Fitting a nanobody to a strand-and-loop patch on an ImmA/IrrE peptidase

A patch that mixes oily side chains with charged ones poses a chemical problem: a binder must cover the oily parts without stranding the charges away from water. The site on this ImmA/IrrE family metallo-endopeptidase from Flavobacteriales is such a patch, with valines, a tyrosine and a lysine on strands beside a charged loop. All structures and changes in binding described here came from computation, not measurement.

The target: MNNNIEAKAQDVLKKGNAYTLPIPIKNIIKDLDITLSPYDLGKDVSGVLVIDGNKCKIGYNSTESHVRQRFTLAHELGHYVLHRNKDQEVFVDNVSYMFRKSNAKTSKGYKIEKEANQFAAAILMPKDLIEDQIKSLTNEVISDHDLICELSKIFKVSQIAMTYRLNNLGYFYDF

The starting nanobody: EVQLVESGGGLVQAGGSLRLSCVASGITLSPDFAAWYRQPPGNERDWVATIIRGSTSYADSVKGRFTVSRDNAKNTLYLQMNSLEPEDTATYYCWDGVNFIWGQGTLVTVSS

Modelled complex:
């Protein structure tokens, strides 16, 4: 777990006054003056981030589920926050495979995608809000599977994304 | 001025072949993300093929029959269409996925 990425996600949430559930990812992005546009990007592209001087655009794949679109947007925001190095940059991403092993050809490309995924998880599923919801839910007997299911509904993320997040936060139980 | 201009469309009999071209002017066609789409008469625009830094992918309906490629020296994206079927009848559009610009389209009609 990269603590710098967690801190940057928290900073974005604080500055956007966006520490509410479900996290209002579209509003966060729009408040940063990033243009959002839906497209049918085909089956191998989930999103694209284009940085052109002071102008930034995110295109996202409108054919994907709402939950996947939310993760795509958070992932592209991760590149914007973490990986802006030049006046002109382009990130083309396949979010559909983000929770599997990366197909990146270089270790640097793999690291960049992993960092964007960690940022996306941190901004959509903030640690403090997860802790609060777990306390509320575990006043009753609840299985780990049911906990993941309920948190996924509350945070509007996939069960796979929530499982990865809980594991990375140290909440992993044998399933 | 930045624009994409498609050419190479026309009338062809089933089983035939066509090669579409998309020439970019006013900008270098992005090597990072370019694609072909098609809009059948009376229907929505459908994704056909994508090329990203030399890697290609295709809609299931065209896989094995269509090939997307690019010639950087000519600033041109191509779509080679083989074994054409009447269902391939559509206006074909080029798209630059970095600049988010569309061409005006070229009509392909496949007669039975």
């Amino acid at each position: 777990m990269n603590n710098n990425i967690e801190a940057k996600a928290q900073d974005v949430l604080k500055k956007g006054n966006a520490y509410t559930l479900p996290i209002p990812i579209k509003n966060i992005i729009k408040d940063l003056d990033i243009t959002l546009s839906p497209y049918d990007l085909g089956k191998d592209v989930s999103g694209v981030l284009v940085i052109d001087g002071n102008k930034c655009k995110i295109g996202y794949n409108s054919t994907e589920s709402h939950v996947r679109q939310r993760f795509t947007l958070a992932h592209e925001l991760g590149h914007y926050v973490l990986h802006r190095n030049k006046d002109q940059e382009v990130f083309v991403d396949n979010v559909s495979y983000m929770f599997r092993k990366s197909n990146a050809k270089t270790s640097k490309g793999y690291k960049i995608e992993k960092e964007a995924n960690q940022f996306a998880a941190a901004i959509l599923m903030p640690k403090d809000l997860i802790e609060d919801q777990i306390k509320s839910l575990t006043n009753e007997v609840i299985s780990d599977h049911d906990l993941i299911c309920e948190l996924s509904k509350i945070f509007k993320v996939s069960q796979i994304a929530m499982t990865y997040r809980l594991n990375n936060l140290g909440y992993f139980y044998d399933f | 001025e930045v624009q994409l201009v498609e050419s190479g469309g026309g009338l062809v009999q089933a089983g035939g072949s066509l090669r579409l071209s998309c020439v970019a002017s006013g900008i270098t066609l992005s090597p990072d993300f370019a694609a072909w789409y098609r809009q059948p008469p009376g229907n929505e625009r459908d994704w056909v093929a994508t090329i990203i830094r030399g890697s290609t992918s295709y809609a299931d309906s065209v896989k094995g029959r269509f090939t997307v490629s690019r010639d950087n020296a000519k600033n041109t994206l191509y779509l080679q269409m083989n074994s054409l079927e009447p269902e391939d009848t559509a206006t074909y559009y080029c798209w630059d996925g970095v600049n988010f610009i569309w061409g005006q389209g070229t009509l392909v009609t496949v007669s039975s």

Numbering runs sequentially along each chain, not by an antibody scheme. At the start, the binder's CDR1 and CDR3 covered the target's strands, while its CDR2 and framework met the target's loop from D40 to V45.

The first round tried S57→T/G97→S/F100→L, which was expected to reduce affinity sharply. In CDR2, S57 had hydrogen-bonded to the target's D44. In CDR3, G97 had grazed the target's V48, and F100 had lain against its Y39, V48, K57 and G59. The variant could not be placed reliably, so its new contacts were unknown, and the starting design stayed.

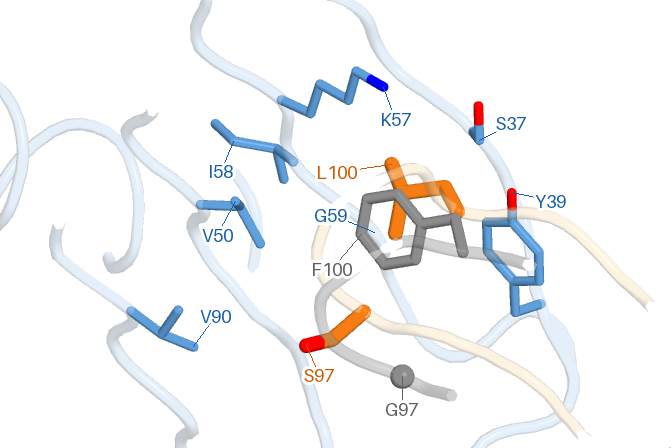
F100→L and G97→S near the target's Y39, V50 and K57, with old side chains in gray, new ones in orange and target residues in blue. Throughout, dashed lines are the polar contacts of just the one model drawn; the discussion ignores those that don't recur across predictions.

Next came P31→T/D32→Y/F33→Y, all in CDR1, and it underperformed the start in silico. P31 had made no lasting contact, D32 had rested on the target's V90, and F33 had sat among its L41, V45, V48 and V92. No convincing pose emerged, but a tyrosine hydroxyl may have been unwelcome in such oily surroundings.

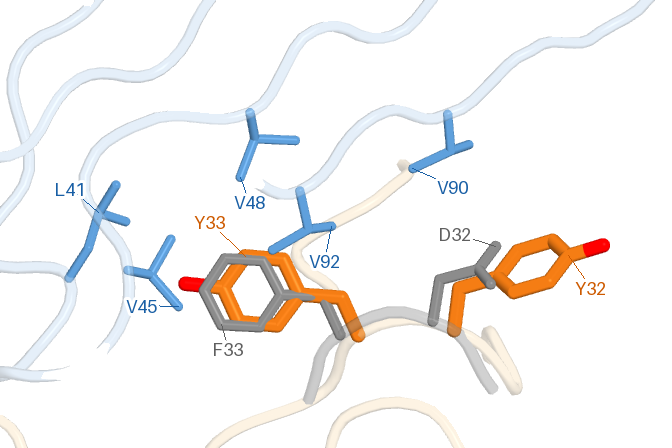
F33→Y and D32→Y with the target's L41, V45, V48, V90 and V92.

Round three, W95→F/G97→L/F100→D, outperformed the start in silico by a wide margin. W95 had touched the target's Y39 and L41, and the smaller F95 kept only Y39. Where glycine had offered no side chain, L97 packed against the target's Y39 and V48, and its backbone hydrogen-bonded to the target's K57. D100 traded phenylalanine's packing for a hydrogen bond to that Y39 and a salt bridge with that K57. The binder's F33 lost touch with the target's V92.

Plausibly, leucine took over the nonpolar work while aspartate satisfied the polar groups beside it, though the mutations were not tested apart. All three were carried forward in the best design so far.

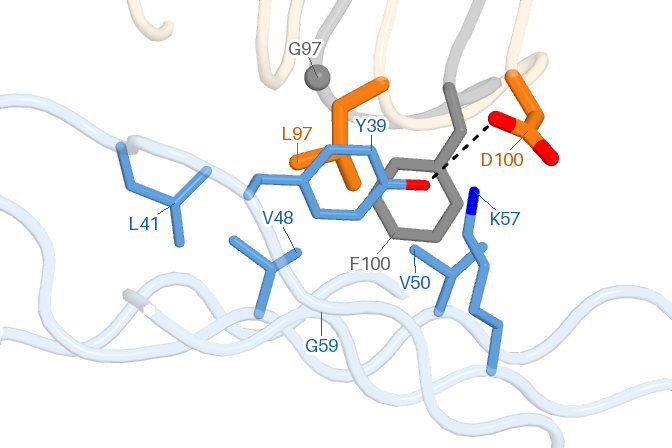
F100→D and G97→L with the target's Y39, V48 and K57.

With Y58→W/F95→V/D100→Y, affinity was expected to drop steeply. Y58, in CDR2, had bonded to the target's K43 through its backbone, something tryptophan could in principle also do. The binding mode became uncertain, perhaps because the binder lost both its ring against the target's Y39 and its charge beside the target's K57.

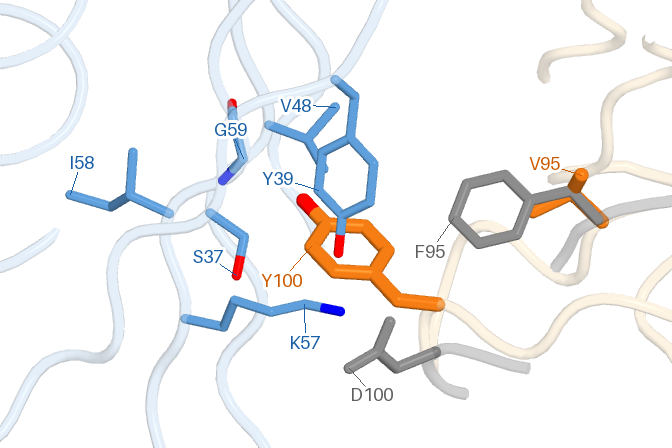
D100→Y and F95→V, laid onto the earlier design's pose, with the target's Y39, V48 and K57.

I52→R/F95→W/D100→F also underperformed badly in silico. It restored two starting residues, giving up the salt bridge, and put a charge where CDR2's I52 had touched the target's V92. Without a dependable pose the cause stayed open, but the restored rings may have competed with the binder's L97 for room around the target's Y39.

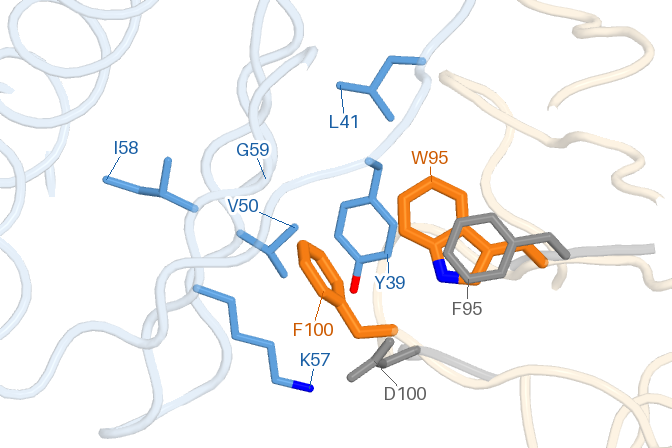
D100→F and F95→W with the target's Y39, L41 and K57.

Round six brought D32→M/F33→I/D100→M and a large predicted loss of affinity. Isoleucine lacked the broad ring that F33 had laid over the target's L41, V45 and V48, and methionine could not replace D100's polar bonds. The model settled on no clear arrangement.

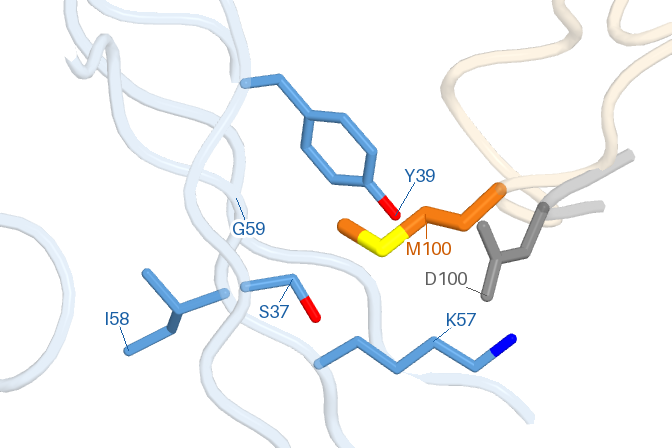
D100→M with the target's S37, Y39 and K57.

D32→L/F95→V/D100→Q was likewise expected to reduce affinity greatly, and its position on the target was unresolved. Glutamine could still form hydrogen bonds, but it was longer than the aspartate that had met the target's Y39 and K57. Leucine might have seemed a natural neighbor for the target's V90, yet any benefit was hidden in the combined result.

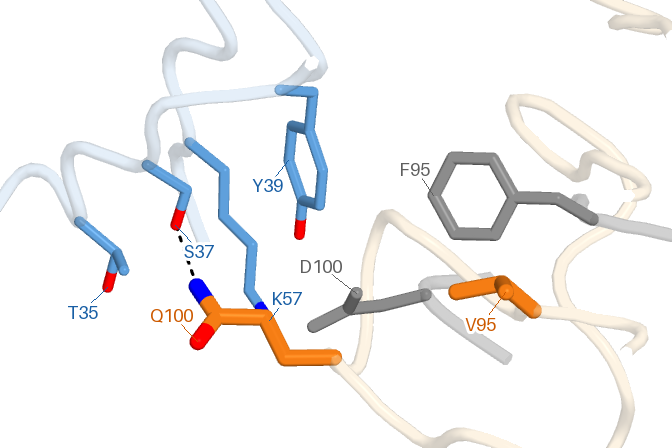
D100→Q and F95→V with the target's S37, Y39 and K57.

In round eight, S57→R/F95→L/D100→P fell far below the best design so far in silico. Arginine might have paired with the target's D44 in place of serine's hydrogen bond, but no reliable pose supported that. Proline, meanwhile, removed the binder's salt bridge and would have constrained the CDR3 backbone.

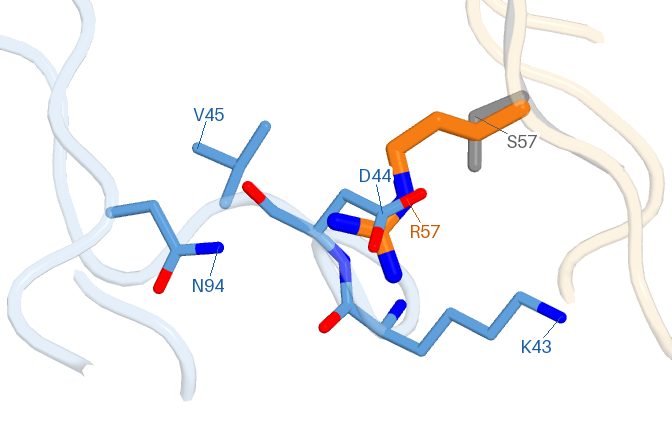
S57→R, laid onto the earlier design's pose, with the target's K43, D44 and V45.

F33→L/I52→Y/S57→F left CDR3 alone and underperformed heavily in silico. It shrank the side chain on the target's L41, V45 and V48, enlarged the one on its V92, and removed the hydroxyl beside its D44. The variant found no definite seat, suggesting that this side of the interface mattered too.

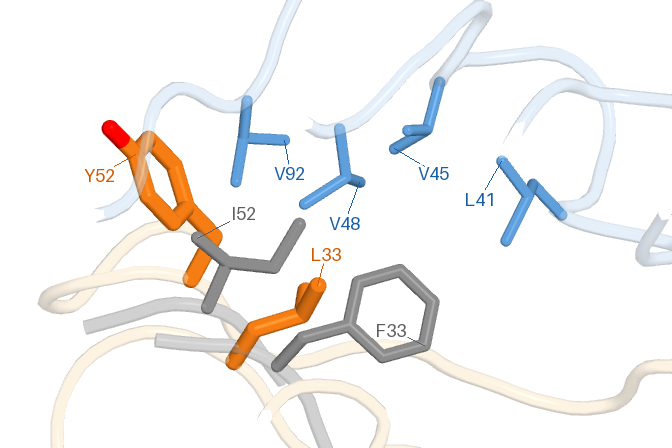
F33→L and I52→Y with the target's L41, V45, V48 and V92.

For S57→A/F95→L/D100→E, a large reduction in affinity was expected. The changes looked mild, yet the predicted pose was unreliable. Glutamate kept the charge facing the target's K57 but added a carbon, alanine could not hydrogen-bond to the target's D44 through its side chain, and leucine offered the target's Y39 no ring. Any of these could have mattered.

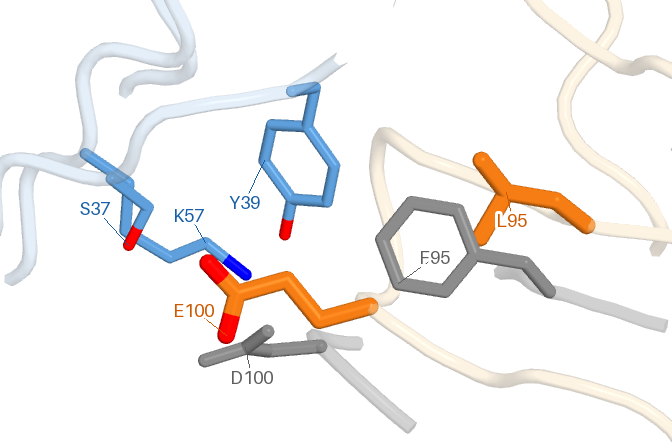
D100→E and F95→L with the target's S37, Y39 and K57.

Round eleven, A34→V/Y58→N/D100→S, was expected to enhance affinity. The binder's V34, like the alanine before it, made no regular contact with the target, and N58 kept the backbone bond to the target's K43. S100 gave up the salt bridge and the bond to the target's Y39, holding the target's K57 with a hydrogen bond instead. Elsewhere, the binder's I52 eased off the target's V92, and its K63 no longer sat near the like charge of the target's K43.

Relief of that repulsion may have helped, but the contacts did not fully explain the gain. Evidently the salt bridge was dispensable in this combination. With all three mutations kept, this became the best design so far.

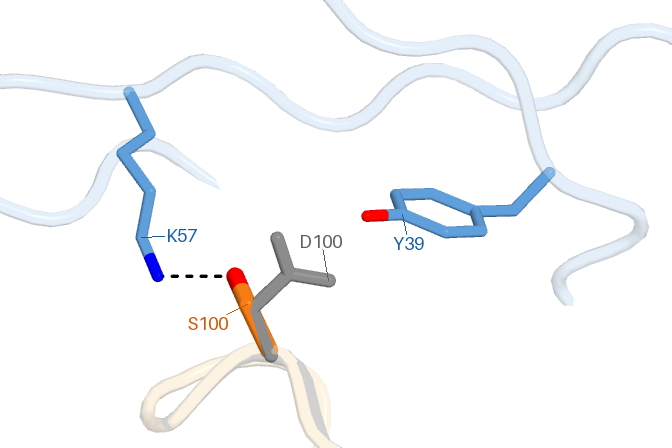
D100→S with the target's Y39 and K57.

Built on that design, F33→Y/S57→R/L97→S underperformed it severely in silico and gave no trustworthy pose. It added a hydroxyl near the target's L41 and V45 and a long side chain at its D44. Serine also removed the leucine that had covered the target's Y39 and V48, probably a costly loss of packing.

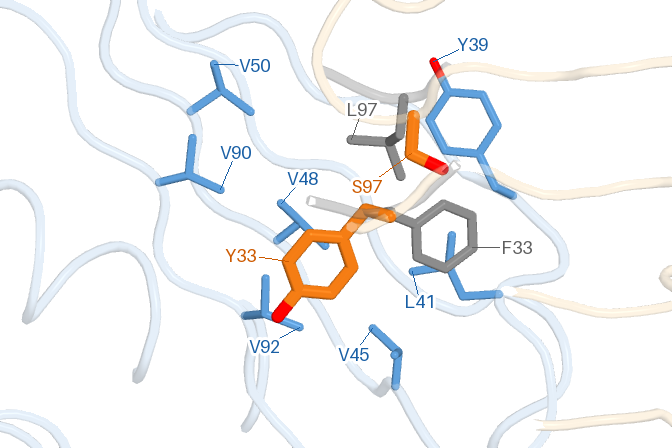
F33→Y and L97→S, laid onto the earlier design's pose, with the target's Y39, L41, V45 and V48.

The CDR3 mutations L97→V/V98→E/N99→S were expected to reduce affinity substantially. V98 had nestled against the target's V50 and V90 and by now supplied the backbone bond to its K57, which N99 only brushed. The variant's placement was uncertain, but a carboxylate between two valines and a shorter reach at position 97 were both plausible liabilities.

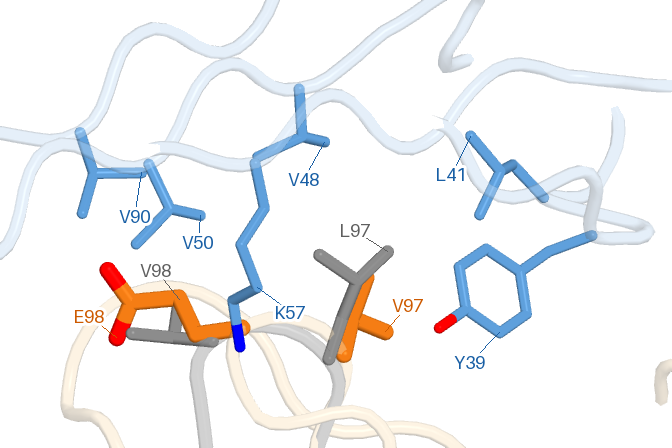
L97→V and V98→E, laid onto the earlier design's pose, with the target's Y39, V48, V50 and V90.

I52→Q/S57→Y/F95→I lagged far behind in silico, with no well-defined complex. I52 had only skimmed the target's V45 and V92, so the likelier costs were swapping the compact serine at the target's D44 for a bulky ring and removing the ring at its Y39.

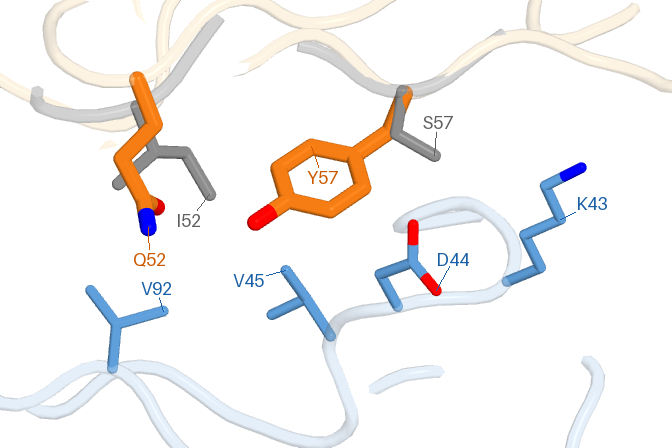
I52→Q and S57→Y, laid onto the earlier design's pose, with the target's D44, V45 and V92.

A steep fall in affinity was also expected from D32→V/F33→Y/F95→D. Both phenylalanines had made nonpolar contacts, F33 with the target's L41 and V45 and F95 with its Y39. Making both more polar could explain why no stable arrangement was predicted.

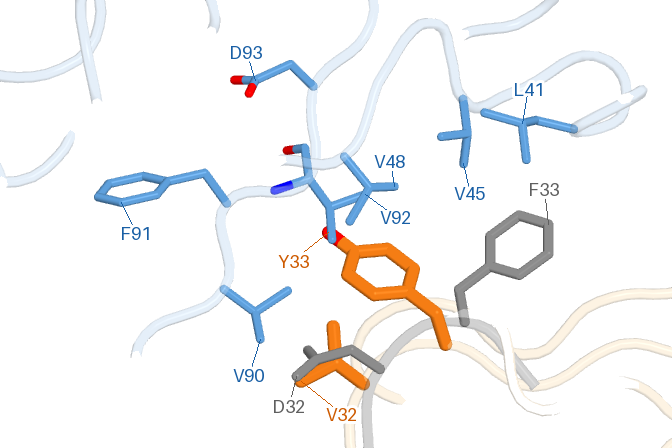
F33→Y and D32→V with the target's L41, V45 and V90.

D32→K/N58→Y/V98→L underperformed by a wide margin in silico. It reversed the charge beside the target's V90, restored the tyrosine by its K43, and lengthened the side chain between its V50 and V90. Leucine may have overfilled that space, though no firm pose was available to show it.

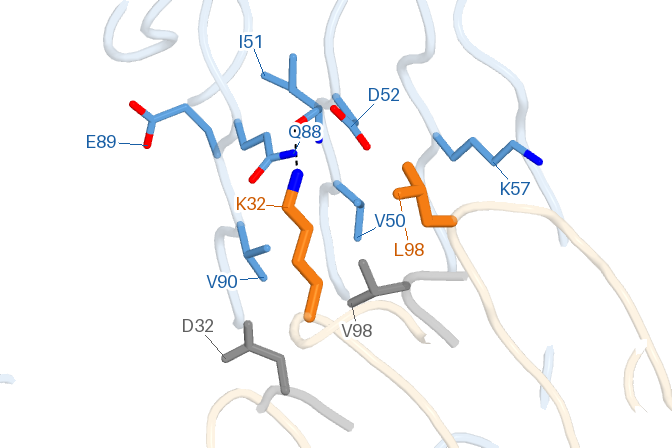
V98→L and D32→K with the target's V50, K57 and V90.

The best design overall came from round eleven and carried A34→V/Y58→N/W95→F/G97→L/F100→S relative to the start. It far outperformed the starting nanobody in silico, and its interface was predicted with confidence.

Its sequence: EVQLVESGGGLVQAGGSLRLSCVASGITLSPDFVAWYRQPPGNERDWVATIIRGSTSNADSVKGRFTVSRDNAKNTLYLQMNSLEPEDTATYYCFDLVNSIWGQGTLVTVSS

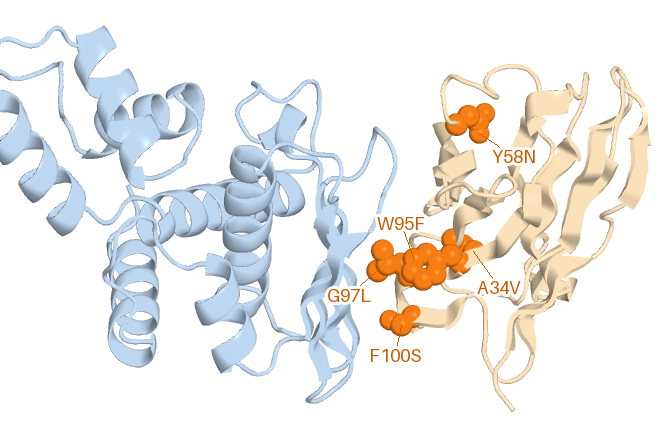
The final complex, with the target in pale blue, the binder in pale orange and side chains that differ from the start as orange spheres.

Because mutations always came in threes, the lessons for single positions remain inferences. On the target's strands, the predictions favor nonpolar binder side chains of particular shapes: F95 on Y39, L97 across Y39 and V48, and V98 between V50 and V90. At binder position 100 they favor a short polar residue, serine or aspartate, that can bond to the target's K57. At the target's V90, they favor keeping the binder's D32 alongside and its R53 bonded to the backbone.

Along the target's loop, the favored binder lays F33 on L41 and V45, hydrogen-bonds S57 to D44, and holds K43 with the N58 backbone and a D60 salt bridge. Its framework Y37 and W47, never varied, meet the target's D40 and G42. The predictions argue against replacing the binder's D32, F33 or S57, losing the ring at 95, shortening L97, enlarging or charging V98, and putting long or bulky side chains at 100.